# Nanobody design against a postulated sigma factor decoy

The target is a postulated decoy of host sigma70 or sigmaS, possibly just one domain of it.

Target sequence: MSRRQNMERWSGVVTSSIKPVATVVKEVVEETPVKTQTIVSLSDEELEHRRRANQIEFDLRIARSYNSKNDDARSRNLQFALTLSDWTSLMSQPTCLYSGKVFSSRGDSPNSRTMERINPMLGYTPENTIAVTKAANSEKSSLDAFMKGSVILPEVKLKLLRKAAYQIEKQLKIKG

Starting nanobody, numbered sequentially rather than by an antibody scheme: EVQLVESGGGLVQAGGSLRLSCVASGITYKLVYMAWYRQPPGNERDWVATILGDITFYADSVKGRFTVSRDNAKNTLYLQMNSLEPEDTATYYCWDRKNVIWGQGTLVTVSS

The predicted pose of the binder on its target:
């Protein structure tokens, strides 16, 4: 199955972000009585036009976000080694890697998609970049800030992290 | 052309075990990010487990019961499912991030 056909098989990703109102774009073919409204099925030609328009919108969002992230990474002197194909794959990730939550199509949600560098000391590469929710990214950023900070001596940071890891391991074993 | 084919599904009694396989074909490279999802009858597709390199991640509902693993020599992703419950009944799908493709799915039915 080609990558393009897999994208079309998952056109529901683009189509699922379109509310039912879009599928009945011609729902007002004629003035309807107050208490009833006829459901208007779209022709194959009309459905194809909508699918193409949705695909174009998706492609434009990918291109804009890709260019924006590349510019942002360069301004911060971070490696950017993602192809457009890599970026499209990240934008197509179904669920947040850190929390398992489904991404929200609404931009202001705690479940909105964002791109995360697993190791904040490395750049954007396919192995170091994942899609996560805004909420999960925010929680992880506290650890990233701790790791990047310079007030705490490195040896002390190591001791603190070892204590935290031990506490987590103890919790996992109790459940295990 | 890259394809994912799941297998190993079937009917099993509650408390039983199954091992699912997902064979990736049409590639000469290792896949870094692969995942298992499942779709219960009449419901949406839910995340189950992910493997990213050597790191594994699990949904809360399957932690301790399911194990995801990979055989890179065979380009095969596995899901070992133990202590199965009726709520685990679903079609299980394999997903690969690099190629953004799904397999066709394998049905798991757990009877009471």
């Amino acid at each position: 199955m080609s990558r393009r056909q897999n994208m079309e098989r998952w056109s529901g990703v683009v189509t699922s972000s379109i509310k039912p109102v879009a599928t009945v774009v011609k729902e007002v073919v004629e003035e309807t009585p107050v208490k009833t409204q006829t459901i208007v099925s779209l022709s194959d030609e009309e459905l194809e036009h909508r699918r193409r328009a949705n695909q174009i919108e998706f492609d434009l969002r990918i291109a804009r976000s890709y260019n924006s992230k590349n510019d942002d990474a360069r301004s911060r002197n971070l490696q950017f080694a993602l192809t457009l194909s890599d970026w499209t794959s990240l934008m197509s990730q179904p669920t947040c890697l850190y929390s398992g939550k489904v991404f929200s199509s609404r931009g202001d949600s705690p479940n909105s998609r964002t791109m995360e560098r697993i190791n904040p000391m490395l750049g954007y590469t396919p192995e170091n970049t994942i899609a996560v929710t805004k909420a999960a990214n925010s929680e992880k950023s506290s650890l990233d800030a701790f790791m990047k900070g310079s007030v705490i001596l490195p040896e002390v940071k190591l001791k603190l992290l070892r204590k935290a890891a031990y506490q987590i391991e103890k919790q996992l074993k109790i459940k295990g | 052309e890259v394809q994912l084919v799941e297998s190993g599904g079937g009917l099993v009694q509650a408390g039983g075990s199954l091992r699912l396989s997902c064979v990736a074909s049409g590639i000469t490279y290792k896949l870094v990010y692969m995942a298992w999802y499942r779709q219960p009858p009449g419901n949406e597709r839910d995340w189950v487990a992910t493997i990213l390199g050597d790191i594994t991640f699990y949904a809360d509902s399957v932690k301790g019961r399911f194990t995801v693993s990979r055989d890179n020599a065979k380009n095969t992703l596995y899901l070992q499912m133990n202590s199965l419950e009726p709520e685990d009944t679903a079609t299980y799908y394999c997903w690969d991030r690099k190629n953004v493709i799904w397999g066709q799915g394998t049905l798991v039915t757990v009877s009471s």

All structures and outcomes here are computed predictions, and none has been checked by experiment.

## 1. What does p.Ile101Tyr do in CDR3?

It scores far below the starting design, which remains the reference. Binder Ile101 has no steady target contact, yet with tyrosine the complex cannot be modelled confidently. The contacts do not explain why.

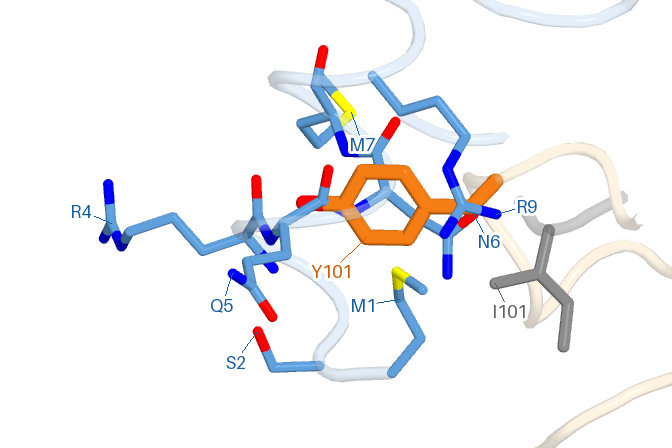
The p.Ile101Tyr edit laid onto the reference pose near target Met1, Arg4 and Met7, with the old side chain gray, the new one orange and the target blue. These views use one predicted model apiece and draw its polar contacts as dashes; the text follows the consensus of the predictions, so the two can differ.

## 2. How does p.Tyr33His + p.Arg97Ile + p.Val100Gln fare?

The combination is computed to be highly unfavorable, yields no reliable pose and is dropped. In the reference, binder Tyr33 hydrogen-bonds to target Gln93, Arg97 to the target backbone at Pro126 and Thr129, and Val100 rests against target Ser89 and Ser92. Any of these edits could be responsible.

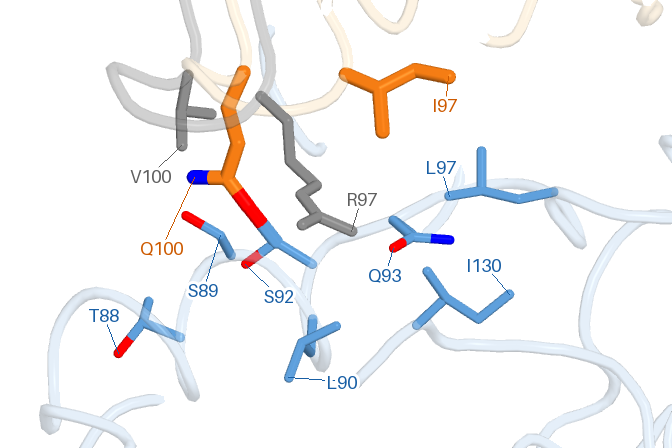
The p.Val100Gln and p.Arg97Ile edits near target Ser89, Leu90 and Ser92.

## 3. What about p.Arg97Asn alone?

It is predicted to weaken binding greatly and is not kept. In CDR3, Arg97 lies along target Ser89 and Leu90, bonds to Ser89 through its own backbone, and reaches the backbone of Pro126 and Thr129. Asparagine is probably too short to span these sites, and the pose becomes uncertain.

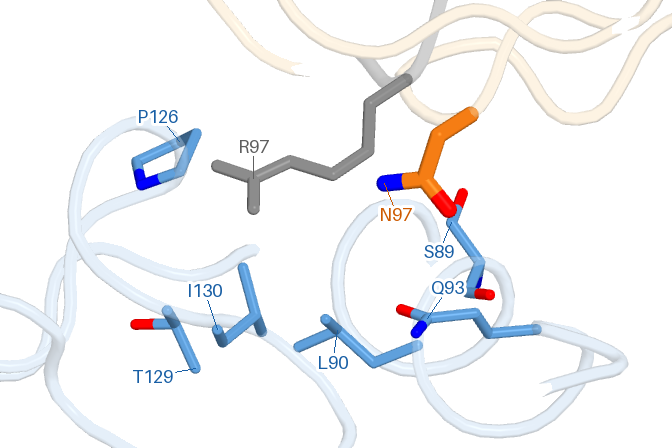
The p.Arg97Asn edit near target Ser89, Leu90, Pro126 and Thr129.

## 4. How does p.Val32Ile affect CDR1?

This design scores above the reference and replaces it. Binder Val32 has no steady contact, whereas isoleucine packs against target Glu127 in a shifted pose. Its extra carbon plausibly bridges a small gap while preserving valine's branching near the backbone.

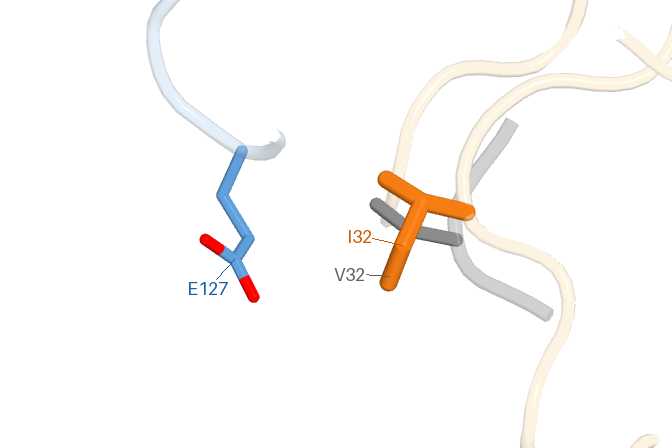
The p.Val32Ile edit beside target Glu127.

## 5. What follows from p.Tyr33His + p.Trp95Phe + p.Arg97Asn?

Predicted binding weakens sharply, so the reference stands. Binder Trp95 covers target Gln93 and Pro94, and phenylalanine offers a smaller ring. However, p.Arg97Asn already unsettles the pose alone, so the uncertain pose here says little about positions 33 and 95.

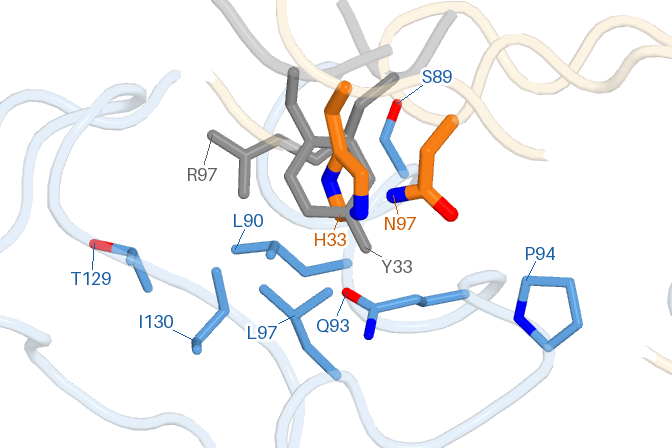
The p.Arg97Asn and p.Tyr33His edits near target Ser89, Gln93 and Leu97.

## 6. What happens with p.Tyr33Pro?

The edit is computed to be very unfavorable and is discarded. In CDR1, Tyr33 packs against target Gln93 and Leu97 and hydrogen-bonds to Gln93. Proline lacks both the aromatic ring and the hydroxyl and constrains the backbone, which may be why no dependable pose emerges.

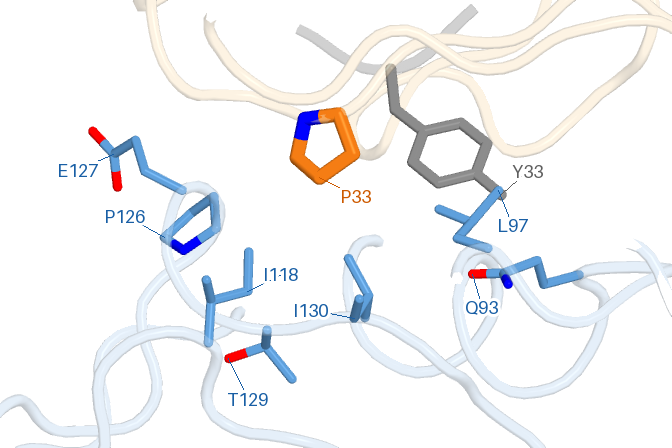
The p.Tyr33Pro edit near target Gln93 and Leu97.

## 7. Where does p.Thr50Ser + p.Phe57Leu + p.Arg97His land?

It scores far below the reference and is set aside, its placement unresolved. Binder Thr50 and Phe57 in CDR2 both touch target Leu97, and smaller side chains may cover it less well. Histidine also lacks arginine's reach, but these effects cannot be separated.

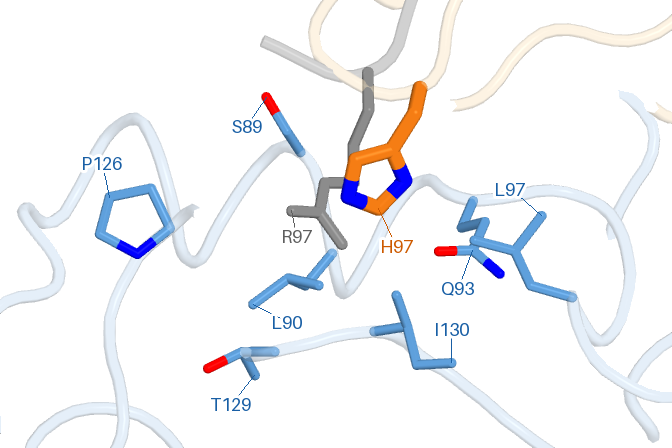
The p.Arg97His edit near target Ser89, Pro126 and Thr129.

## 8. What does p.Ile32Leu change?

It is predicted to weaken binding substantially, so Ile32 stays. Isoleucine packs against target Glu127, while its isomer leucine gives no trustworthy pose. Shape may matter more than size here, since valine and isoleucine both branch at the beta carbon and leucine branches farther out.

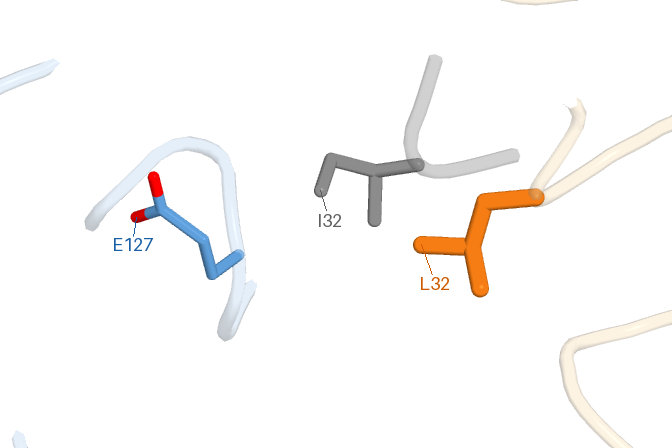
The p.Ile32Leu edit beside target Glu127.

## 9. How does p.Tyr33Phe + p.Leu52Gly + p.Arg97Gly compare?

The set scores far lower, lacks a credible pose and is not retained. Phenylalanine removes the hydroxyl available to target Gln93. The glycines remove Arg97's long side chain and Leu52's, which grazes target Leu97, Ile118, Glu127 and Ile130. No single loss can be blamed.

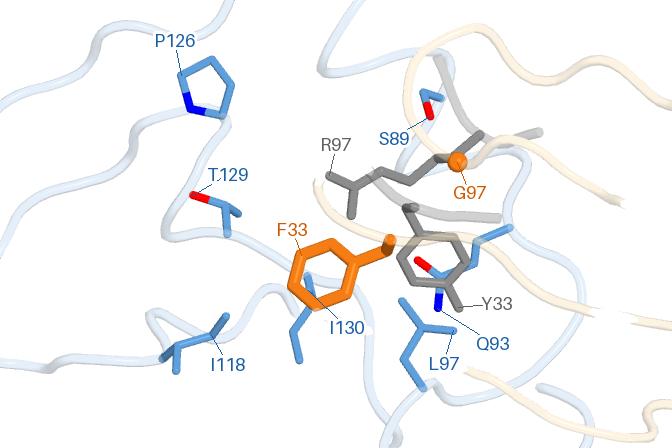
The p.Arg97Gly and p.Tyr33Phe edits near target Ser89, Gln93 and Thr129.

## 10. What does p.Phe57Tyr do in CDR2?

It is predicted to strengthen binding and becomes the reference. Either ring packs against target Leu97, though the pose shifts. The added hydroxyl shows no new hydrogen bond, so the contacts leave the gain unexplained.

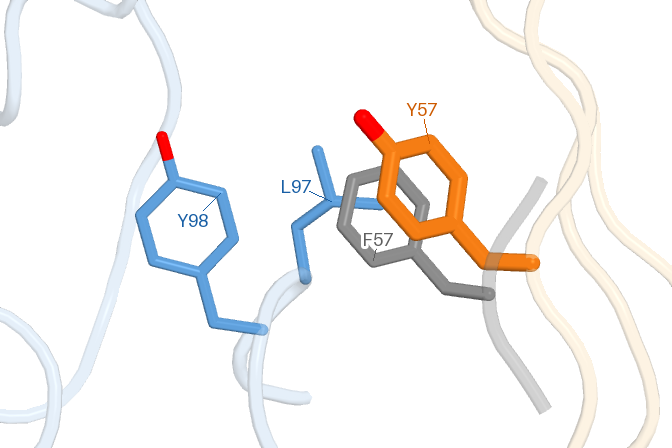
The p.Phe57Tyr edit near target Leu97 and Tyr98.

## 11. How does p.Lys98Arg fare in CDR3?

This edit is computed to be unfavorable, and Lys98 stays. Both residues are long and positively charged, and both bond to target Ser89 through their backbone. The pose moves, but the contacts offer no clear cause for the decline.

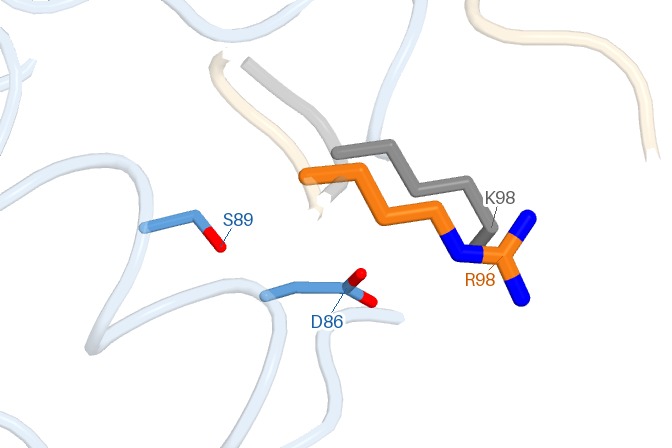
The p.Lys98Arg edit near target Asp86 and Ser89.

## 12. What comes of p.Leu52Phe + p.Ile55Ser + p.Lys98Arg?

The design scores above the reference, and all three edits carry forward. Where binder Leu52 only brushes the target, Phe52 packs against Ile118, Glu127 and Ile130, and binder Ile32 gains contact with target Pro126. Position 55 still has no steady contact, and Arg98 keeps the backbone bond to Ser89.

A broad ring filling a largely hydrophobic patch is a plausible explanation, especially as p.Lys98Arg alone scores lower. Still, no design separates the effect of Phe52 from that of Ser55.

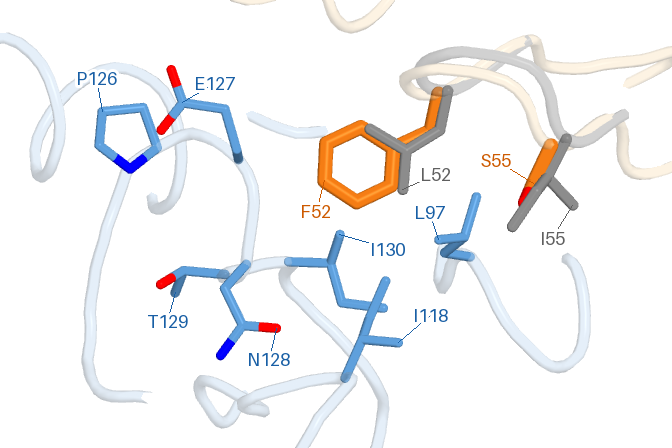
The p.Leu52Phe and p.Ile55Ser edits near target Ile118, Glu127 and Ile130.

## 13. What is the effect of p.Phe52Trp + p.Tyr57Phe + p.Arg97Asn?

It is computed to be strongly unfavorable, and the reference holds. Tryptophan might crowd the patch around target Ile118 and Ile130, but p.Arg97Asn could account for the unresolved pose by itself. Whether position 52 accepts a larger ring remains open.

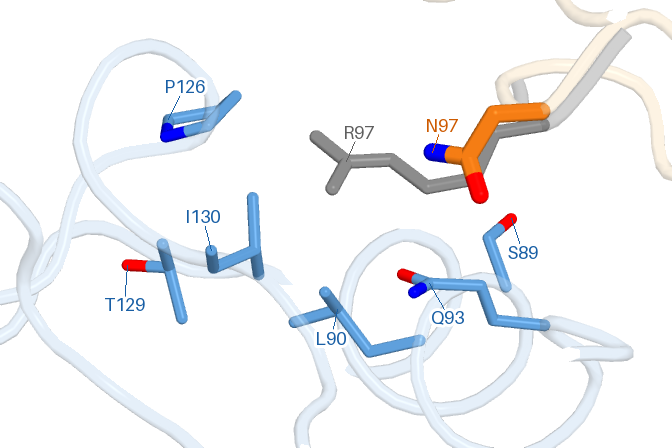
The p.Arg97Asn edit laid onto the reference pose near target Ser89, Pro126 and Thr129.

## 14. What about p.Phe52Leu + p.Tyr57Phe + p.Arg98Lys?

These reversions are predicted to weaken binding and are not adopted. Leu52 merely skims target Leu97, Ile118 and Ile130, and binder Ile32 loses target Pro126, while positions 57 and 98 keep their contacts. Ser55 remains, so it is not enough to hold the gain. This fits a role for Phe52 without isolating it.

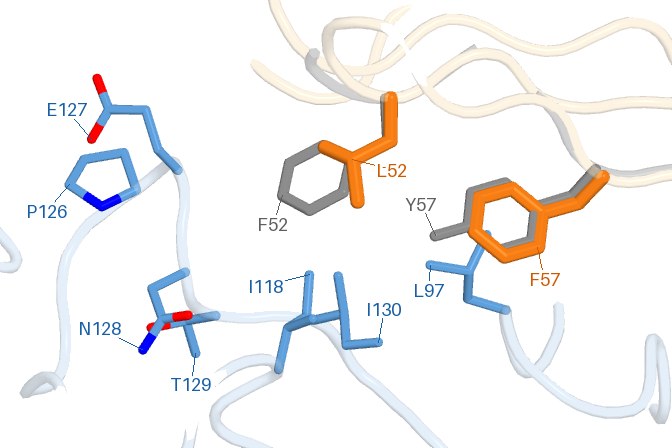
The p.Phe52Leu and p.Tyr57Phe edits near target Leu97, Ile118 and Ile130.

## 15. How does p.Arg98Leu score?

It falls far below the reference, so Arg98 stays. Leucine could in principle make the same backbone bond to target Ser89, yet its pose is uncertain. Since lysine and arginine both support a pose, length or positive charge may matter in a way the contacts do not show.

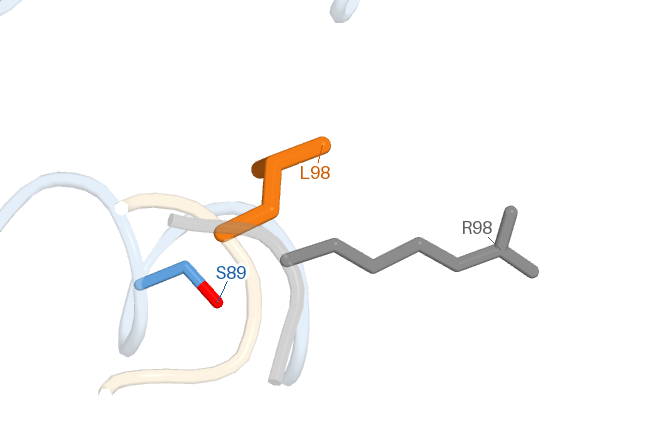
The p.Arg98Leu edit laid onto the reference pose beside target Ser89.

## 16. What does p.Tyr33Asn do?

Binding is predicted to weaken greatly, and Tyr33 is retained. Asparagine can hydrogen-bond, but probably cannot both reach target Gln93 and cover Leu97, and no convincing pose results. As with proline, losing the large ring is a likely factor.

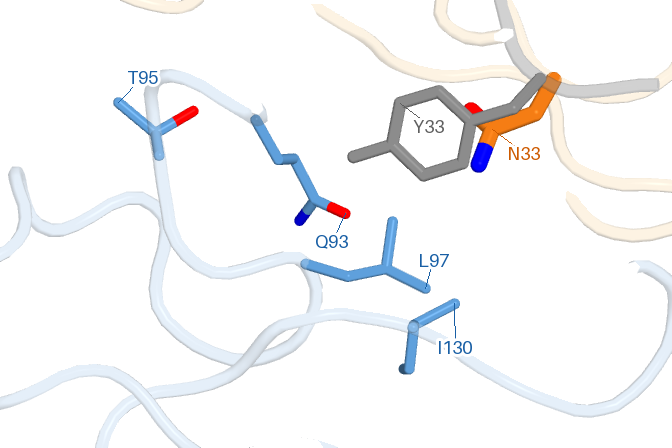
The p.Tyr33Asn edit laid onto the reference pose near target Gln93 and Leu97.

## What does this target want from a binder?

The best overall is design 12, which carries p.Val32Ile + p.Leu52Phe + p.Ile55Ser + p.Phe57Tyr + p.Lys98Arg. It scores far above the start, with a confidently modelled interface.

Final sequence: EVQLVESGGGLVQAGGSLRLSCVASGITYKLIYMAWYRQPPGNERDWVATIFGDSTYYADSVKGRFTVSRDNAKNTLYLQMNSLEPEDTATYYCWDRRNVIWGQGTLVTVSS

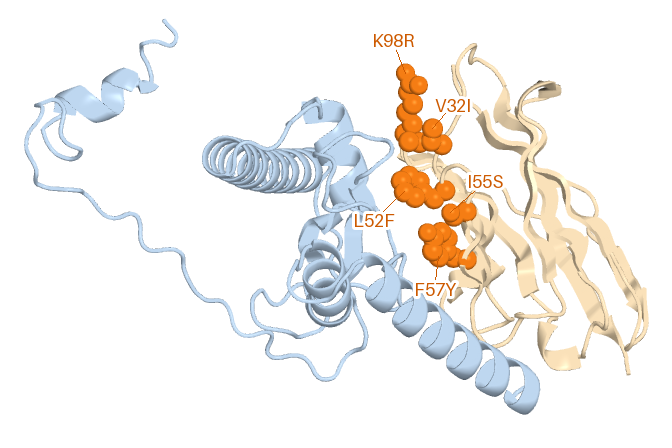
The whole final complex, with the target pale blue, the binder pale orange and side chains that differ from the start as orange spheres.

The predictions favor keeping binder Arg97, whose long side chain links the target helix at Ser89 and Leu90 to the backbone at Pro126 and Thr129. They also favor Tyr33, offering a ring and a hydroxyl at target Gln93 and Leu97. Every design altering either scores far lower, although only asparagine at 97 and proline or asparagine at 33 appear as single edits.

Nearby, the predictions favor beta-branched Ile32 against target Pro126 and Glu127, Tyr57 against Leu97, and probably aromatic Phe52 against Ile118, Glu127 and Ile130. Position 98 appears to need a long, positive side chain, with no demonstrated advantage for arginine over lysine.

Binder Tyr37, Trp47, Trp95 and Trp102 supply aromatic surface along target Ser92 to Thr95 and Gly100, with Tyr37 also hydrogen-bonding to Thr95. Thr50 adds packing at target Leu97, and Val100 at Ser89 and Ser92. None of these is edited alone, so their importance is inferred from contacts.

The predictions argue against shortening binder side chains 33 or 97, placing leucine at 32 or 98, and introducing tyrosine at 101.